Interviewer: The starting design is a 64-residue minibinder against a mannose-6-phosphate isomerase-like protein of the cupin superfamily, from Streptosporangiales.

Target: MTVTTTGLTTGLTVPAPEGAPFTPRRLAERARGLATDPGEWLLRVRLDPRGRWYERVHQDADHEIWLISWLPGQSTGFHDHGDSAGAFAVALGTLEEQRVNAARRIGTAHGVGAGQARSFGPGYVHDVRNTSDAPAVSVHVYSPPLSAMRRYDVDAGGGLVRLVDESAADW

Starting design: MIKIRNMEGMTKEEKKEYLQEILEEIKDAIMELAKYDGDPDLIARLMIALIMLKNEVEDKLEKL

Predicted structure:
Amino acid sequence: MTVTTTGLTTGLTVPAPEGAPFTPRRLAERARGLATDPGEWLLRVRLDPRGRWYERVHQDADHEIWLISWLPGQSTGFHDHGDSAGAFAVALGTLEEQRVNAARRIGTAHGVGAGQARSFGPGYVHDVRNTSDAPAVSVHVYSPPLSAMRRYDVDAGGGLVRLVDESAADW
Amino acid sequence: MIKIRNMEGMTKEEKKEYLQEILEEIKDAIMELAKYDGDPDLIARLMIALIMLKNEVEDKLEKL
């Protein structure tokens, strides 16, 4: 409950699974478990018309968890997660994920509905957007905790162009 | 049941207490709605409205 700056930080009640490293699959399981339990996020969430609302709700040496809300039209833009693997699960509403293919060009977009999750390894680039007409909420899990991310633009041919690097200090 | 009164004439302390009471009522409504097994579209729309109302009350408390 109480957040500490020198150790384990958690505002969640569901413990992390024991006995295995955080693979993308296990990150997705963690995200879905939290997303499908309204007690873990429902009273925390806010909706912000100025941009996505987000809050880090857990951090320890092995992983961190963010809660994010999305009004219609809000998005991340294309980005990676540095050296972290990750997953997200939709708790309310629907999101759309657009991935980058092996040629580093944008690919097709796919819907992710409530109760569904997506996971990925280090270096994965995607854009997540609320293209629906209703708000959405999602739970995002990263391992190791995010230390950096890169943001990208897309050129006329659909190729990625790096824009900026961010560090954990910027969040 | 959520009841919102005109706060004109209340002291700062009275407004704070009143808004805190309203906030707890909104939180209770959100948690009860989360248990409801009914029309998913209607539930989602009501849930969004309650969350937005919760946010408004939280903002008013912050600005006191």

How does it sit?

Designer: The structures and binding outcomes are all computed predictions, not measurements. On the binder's first helix, Lys27, Ile30 and Met31 gather around target Leu43, with Ile30 also reaching Leu42. On the second, Met47, Ile48, Ile51 and Met52 cover target Leu42, Val45, Leu47 and Pro135. Binder Lys54 and Asn55 hydrogen-bond to the target backbone, while Glu58 and Asp59 form salt bridges with target Arg46.

Interviewer: K54M replaces a lysine that hydrogen-bonds to the backbone of target Leu43 and Val45. What happens?

Designer: The mutant ranks higher and becomes the incumbent. Met54 rests against target Leu43, and binder Met31, Ala34 and Met47 gain contacts with target Gly39, Pro38 and Leu92, respectively. This nonpolar patch may suit methionine better than a charge that must shed water.

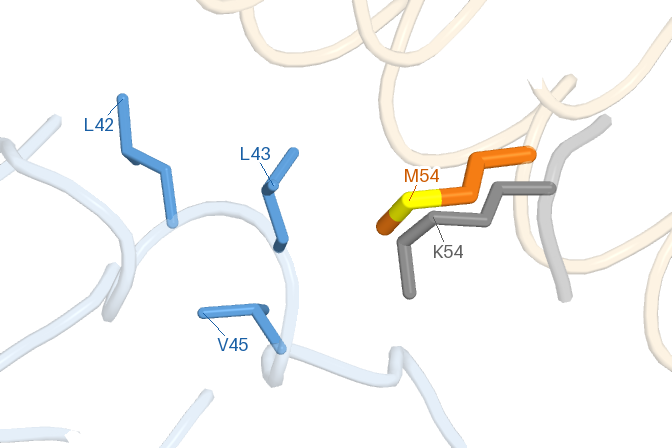
K54M beside target Leu42, Leu43 and Val45, with the old side chain gray, the new one orange and target residues blue. Each close-up shows one of several predicted models, with close polar atoms joined by dashes; some don't hold up in repeat predictions, and the text doesn't count them.

Interviewer: What about K3R, at a binder loop position with no lasting target contact?

Designer: It ranks about level, so Lys3 stays. Arginine keeps the charge and finds no steady partner either.

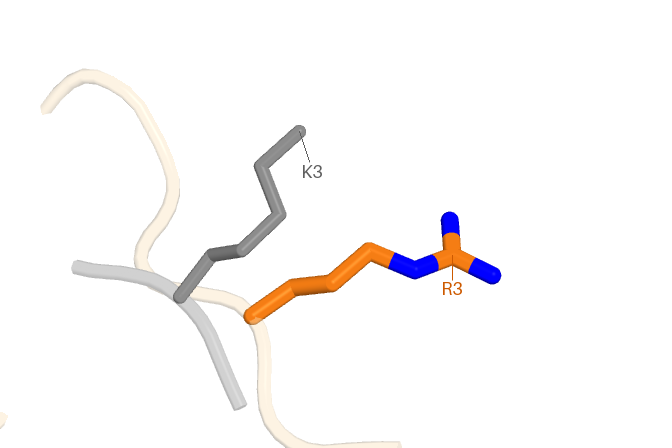
K3R, with no target residue near enough to draw.

Interviewer: M54Q changes the methionine lying against target Leu43. How does that fare?

Designer: It ranks far lower, and the binder cannot be placed reliably. Glutamine is similar in size but polar, which suggests that methionine's greasy character matters.

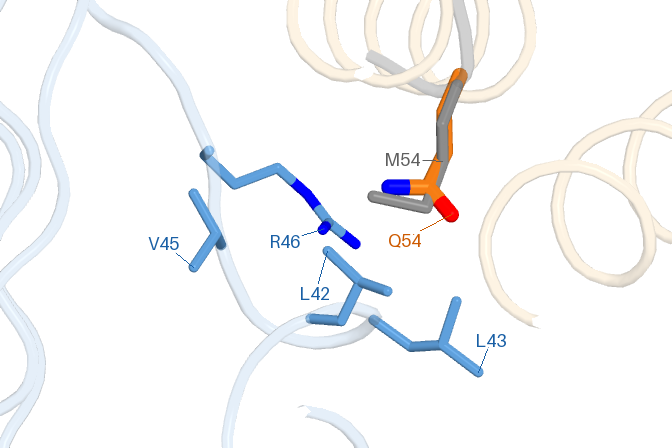
M54Q with target Leu42, Leu43, Val45 and Arg46.

Interviewer: Ala44, on the binder's second helix, has no steady contact with the target. What does A44F do?

Designer: This mutant ranks higher and takes over as incumbent. Phe44 reaches target Leu92, Gly93 and Ala134. Binder Met31 shifts from target Gly39 to Leu42, while Met47 loses target Leu92 and Ile51 loses target Val45. The ring probably compensates by covering surface that alanine cannot reach.

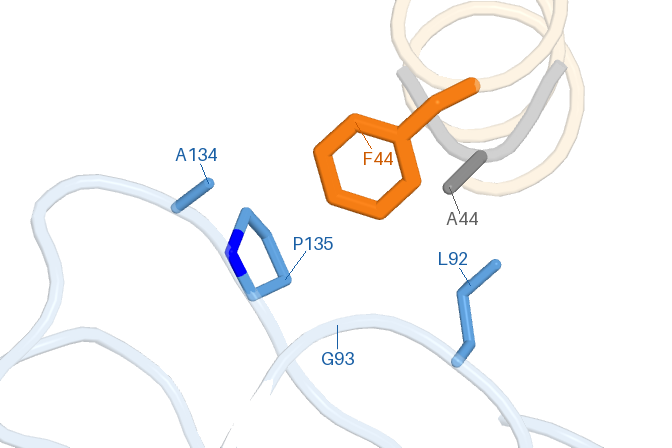
A44F with target Leu92, Gly93, Ala134 and Pro135.

Interviewer: And M52W, where the methionine only grazes target Leu47?

Designer: The ranking hardly moves, and Met52 remains. Tryptophan contacts target Leu47 and Leu71, so extra contact alone does not guarantee a gain.

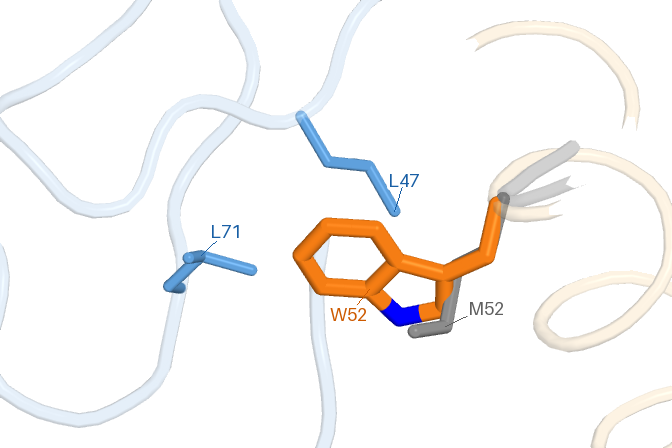
M52W with target Leu47 and Leu71.

Interviewer: K27E reverses the charge of a first-helix residue leaning on target Leu43. What follows?

Designer: The mutant ranks far lower. Glu27 still touches Leu43, and binder Ile51 and Glu58 add contacts with target Val45 and Arg46, respectively. The contacts don't explain the drop.

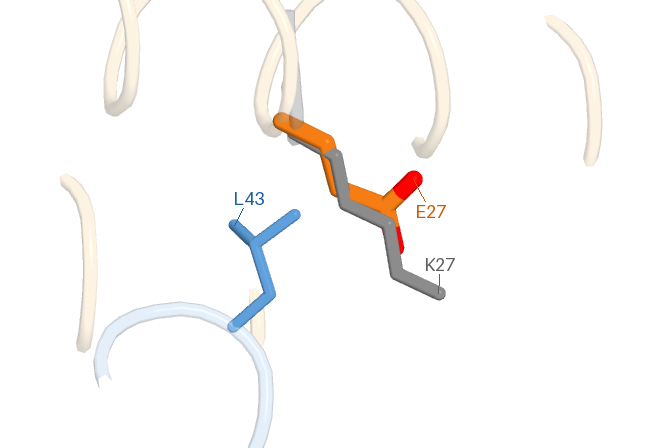
K27E with target Leu43.

Interviewer: Binder Ile30 sits against Leu42 and Leu43 on a target helix. How about I30L?

Designer: Leucine ranks higher, giving a new incumbent. It touches the same two residues. Moving the side chain's branch outward may improve the fit, and leucine generally favors a helix more than isoleucine does.

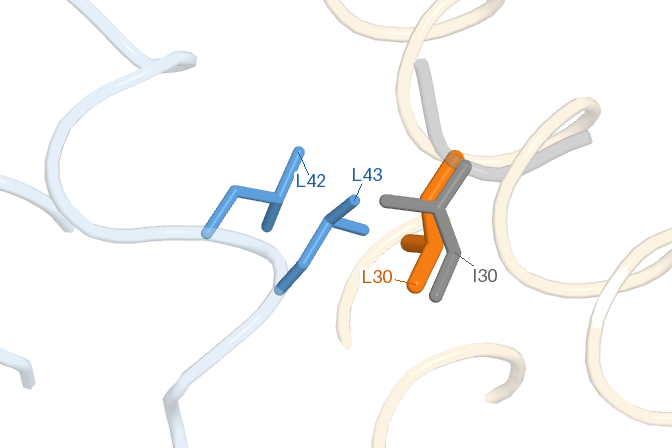
I30L with target Leu42 and Leu43.

Interviewer: I48V shortens a side chain touching target Leu92 and Pro135. Does that matter?

Designer: It roughly ties with the incumbent, which keeps Ile48. Valine retains Pro135 but loses Leu92, perhaps tolerably because binder Phe44 also covers that residue.

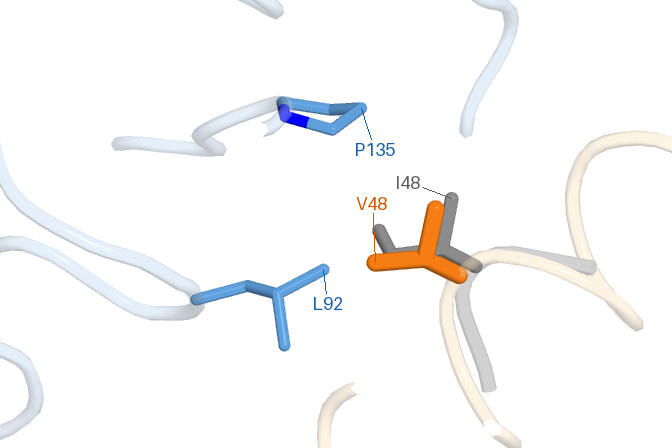
I48V with target Leu92 and Pro135.

Interviewer: K27E comes up again, now with Leu30 in the binder and the lysine still against target Leu43. Where does it land?

Designer: About level this time, and Lys27 stays. Glutamate again keeps the Leu43 contact. The mutation's effect may depend on its neighbors, or the predictions may simply vary; the contacts don't settle which.

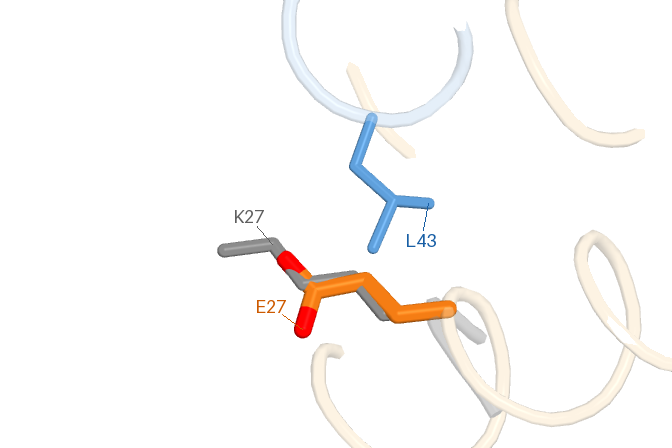
K27E beside target Leu43.

Interviewer: What of E58R, at a glutamate that forms a salt bridge with target Arg46?

Designer: That ranks lower. Arg58 hydrogen-bonds to the backbone of target Leu43 and Val45, but also lies against Arg46. Binder Ile51 regains target Val45, while Asn55 loses its backbone bond to that residue and Asp59 loses its salt bridge. Repulsion between the arginines plausibly unsettles this polar cluster.

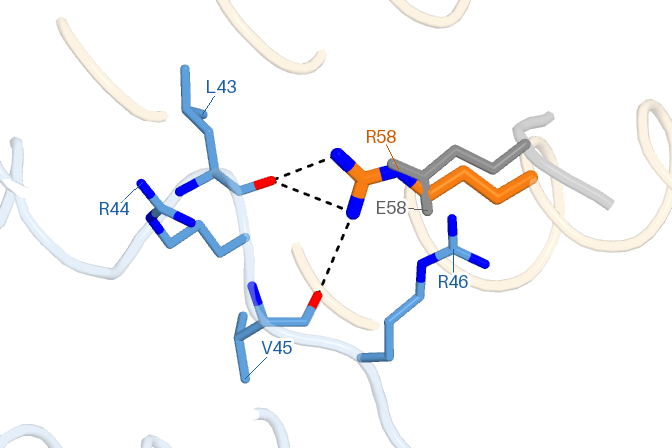
E58R with target Leu43, Arg44, Val45 and Arg46.

Interviewer: K27P puts proline in place of the lysine touching target Leu43. What is the result?

Designer: It ranks far lower than the incumbent. The Leu43 contact survives, so the likelier trouble is the binder's first helix, where proline cannot donate a backbone hydrogen bond.

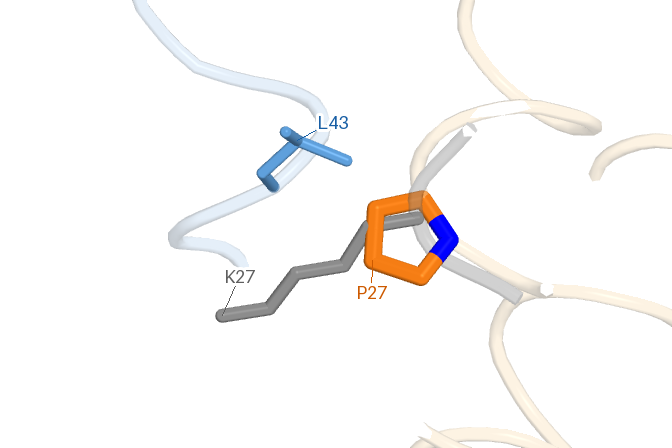
K27P with target Leu43.

Interviewer: On that same helix, Lys16 makes no lasting target contact. What does K16E change?

Designer: Little in the ranking, and it is not carried forward. Glutamate also stays clear of the target, which probably makes the charge unimportant here.

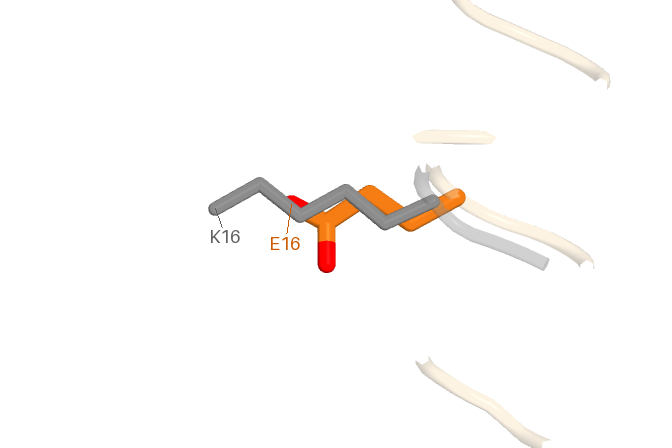
K16E, with no target residue near enough to draw.

Interviewer: E58G removes a side chain paired with target Arg46. How does it compare?

Designer: The two designs rank about equally, so Glu58 stays. Glycine has no steady target contact. This salt bridge seems dispensable, suggesting that E58R suffers from what arginine introduces.

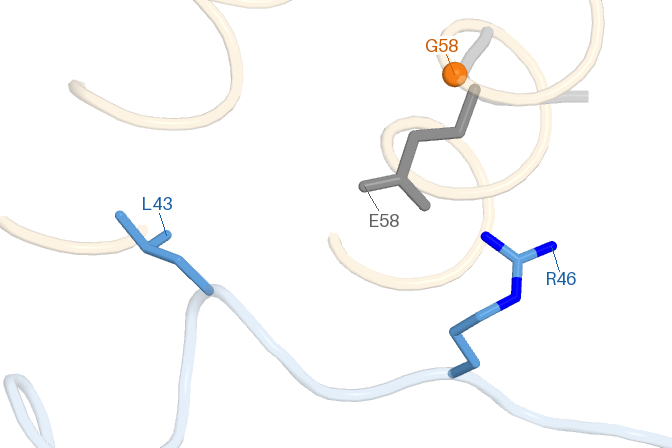
E58G with target Leu43 and Arg46.

Interviewer: And D59Q, at the binder's other salt bridge to target Arg46?

Designer: This one ranks far lower. Gln59 has no stable hold on the target, though binder Ile51 picks up target Val45. The negative charge at position 59 appears much more important than its neighbor's.

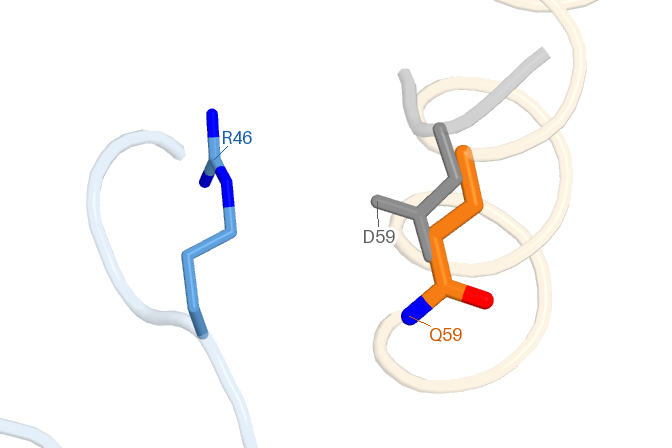
D59Q with target Arg46.

Interviewer: Binder Ile51 touches target Leu42 and Leu47. What happens with I51G?

Designer: The mutant falls far lower in rank, with no dependable bound arrangement. Glycine probably leaves a gap in the nonpolar interface and may loosen the helix too.

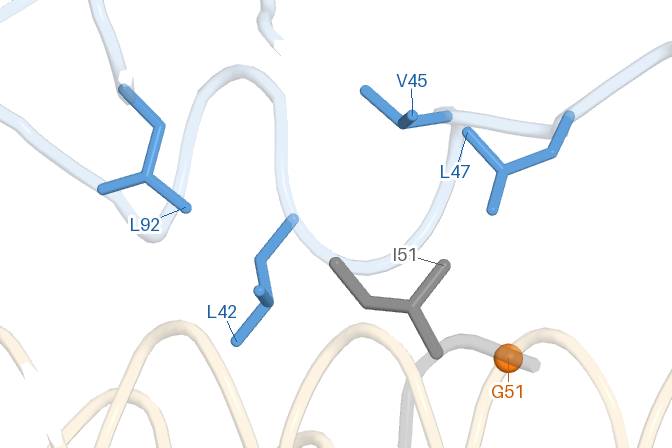
I51G with target Leu42, Val45, Leu47 and Leu92.

Interviewer: M54S exchanges the methionine against target Leu43 for serine. How does it do?

Designer: Serine ranks lower. It makes no steady target contact, and binder Met47 loses target Leu42. As with lysine and glutamine, this suggests a preference for a nonpolar side chain.

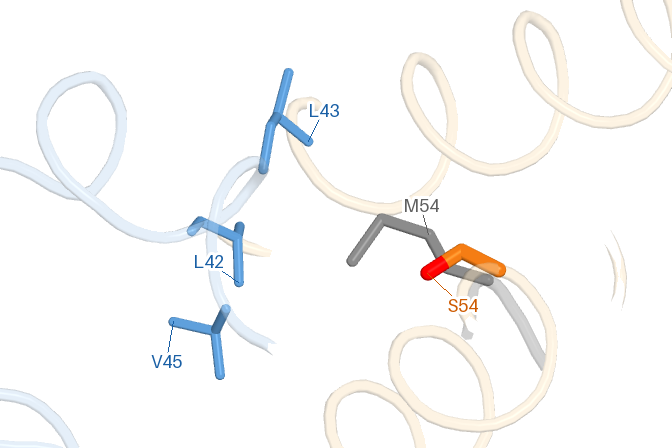
M54S with target Leu42, Leu43 and Val45.

Interviewer: What about I51R, replacing the isoleucine that meets target Leu42 and Leu47?

Designer: It ranks far lower, and the prediction gives no trustworthy placement. A long, charged side chain probably fits poorly between the leucines. Like glycine, it lacks isoleucine's compact nonpolar bulk.

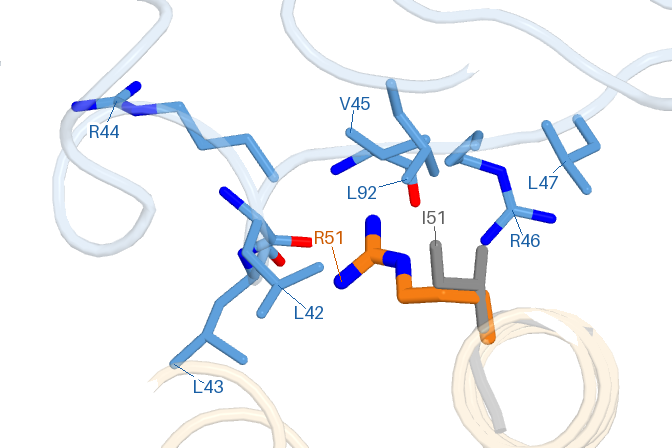
I51R laid onto the earlier design's pose, with target Leu42 through Leu47 and Leu92.

Interviewer: Which design comes out best overall?

Designer: The one carrying K54M, A44F and I30L. It ranks far higher than the start, and its interface is predicted with confidence.

Final design: MIKIRNMEGMTKEEKKEYLQEILEEIKDALMELAKYDGDPDLIFRLMIALIMLMNEVEDKLEKL

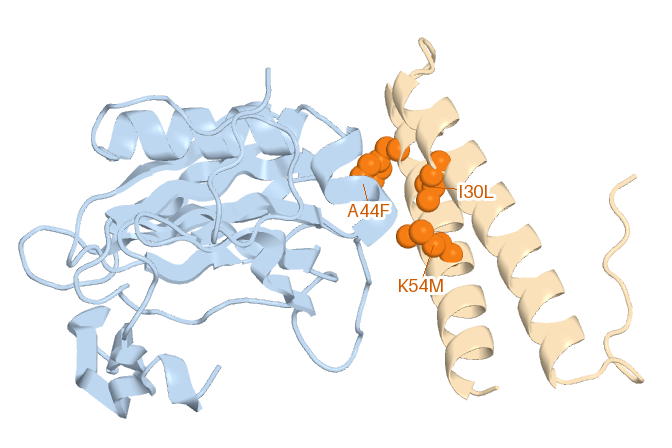
The final complex, with the target pale blue, the binder pale orange and side chains that differ from the start as orange spheres.

Interviewer: What does this target want from a binder?

Designer: The predictions favor nonpolar side chains over target Leu42, Leu43 and Leu47, especially binder Leu30, Ile51 and Met54, with Met31 and Met47 alongside. Phenylalanine at binder position 44 extends that cover to target Leu92, Gly93 and Ala134. At the polar edge, they favor binder Asp59 paired with target Arg46. Binder Asn55 bonds to the target backbone, although no mutant tests it.

Within the binder, Val48, Trp52 and Gly58 are tolerated without benefit. The predictions argue against polar residues at 54, glycine or arginine at 51, arginine at 58, glutamine at 59 and proline at 27, and they leave glutamate at 27 a risk.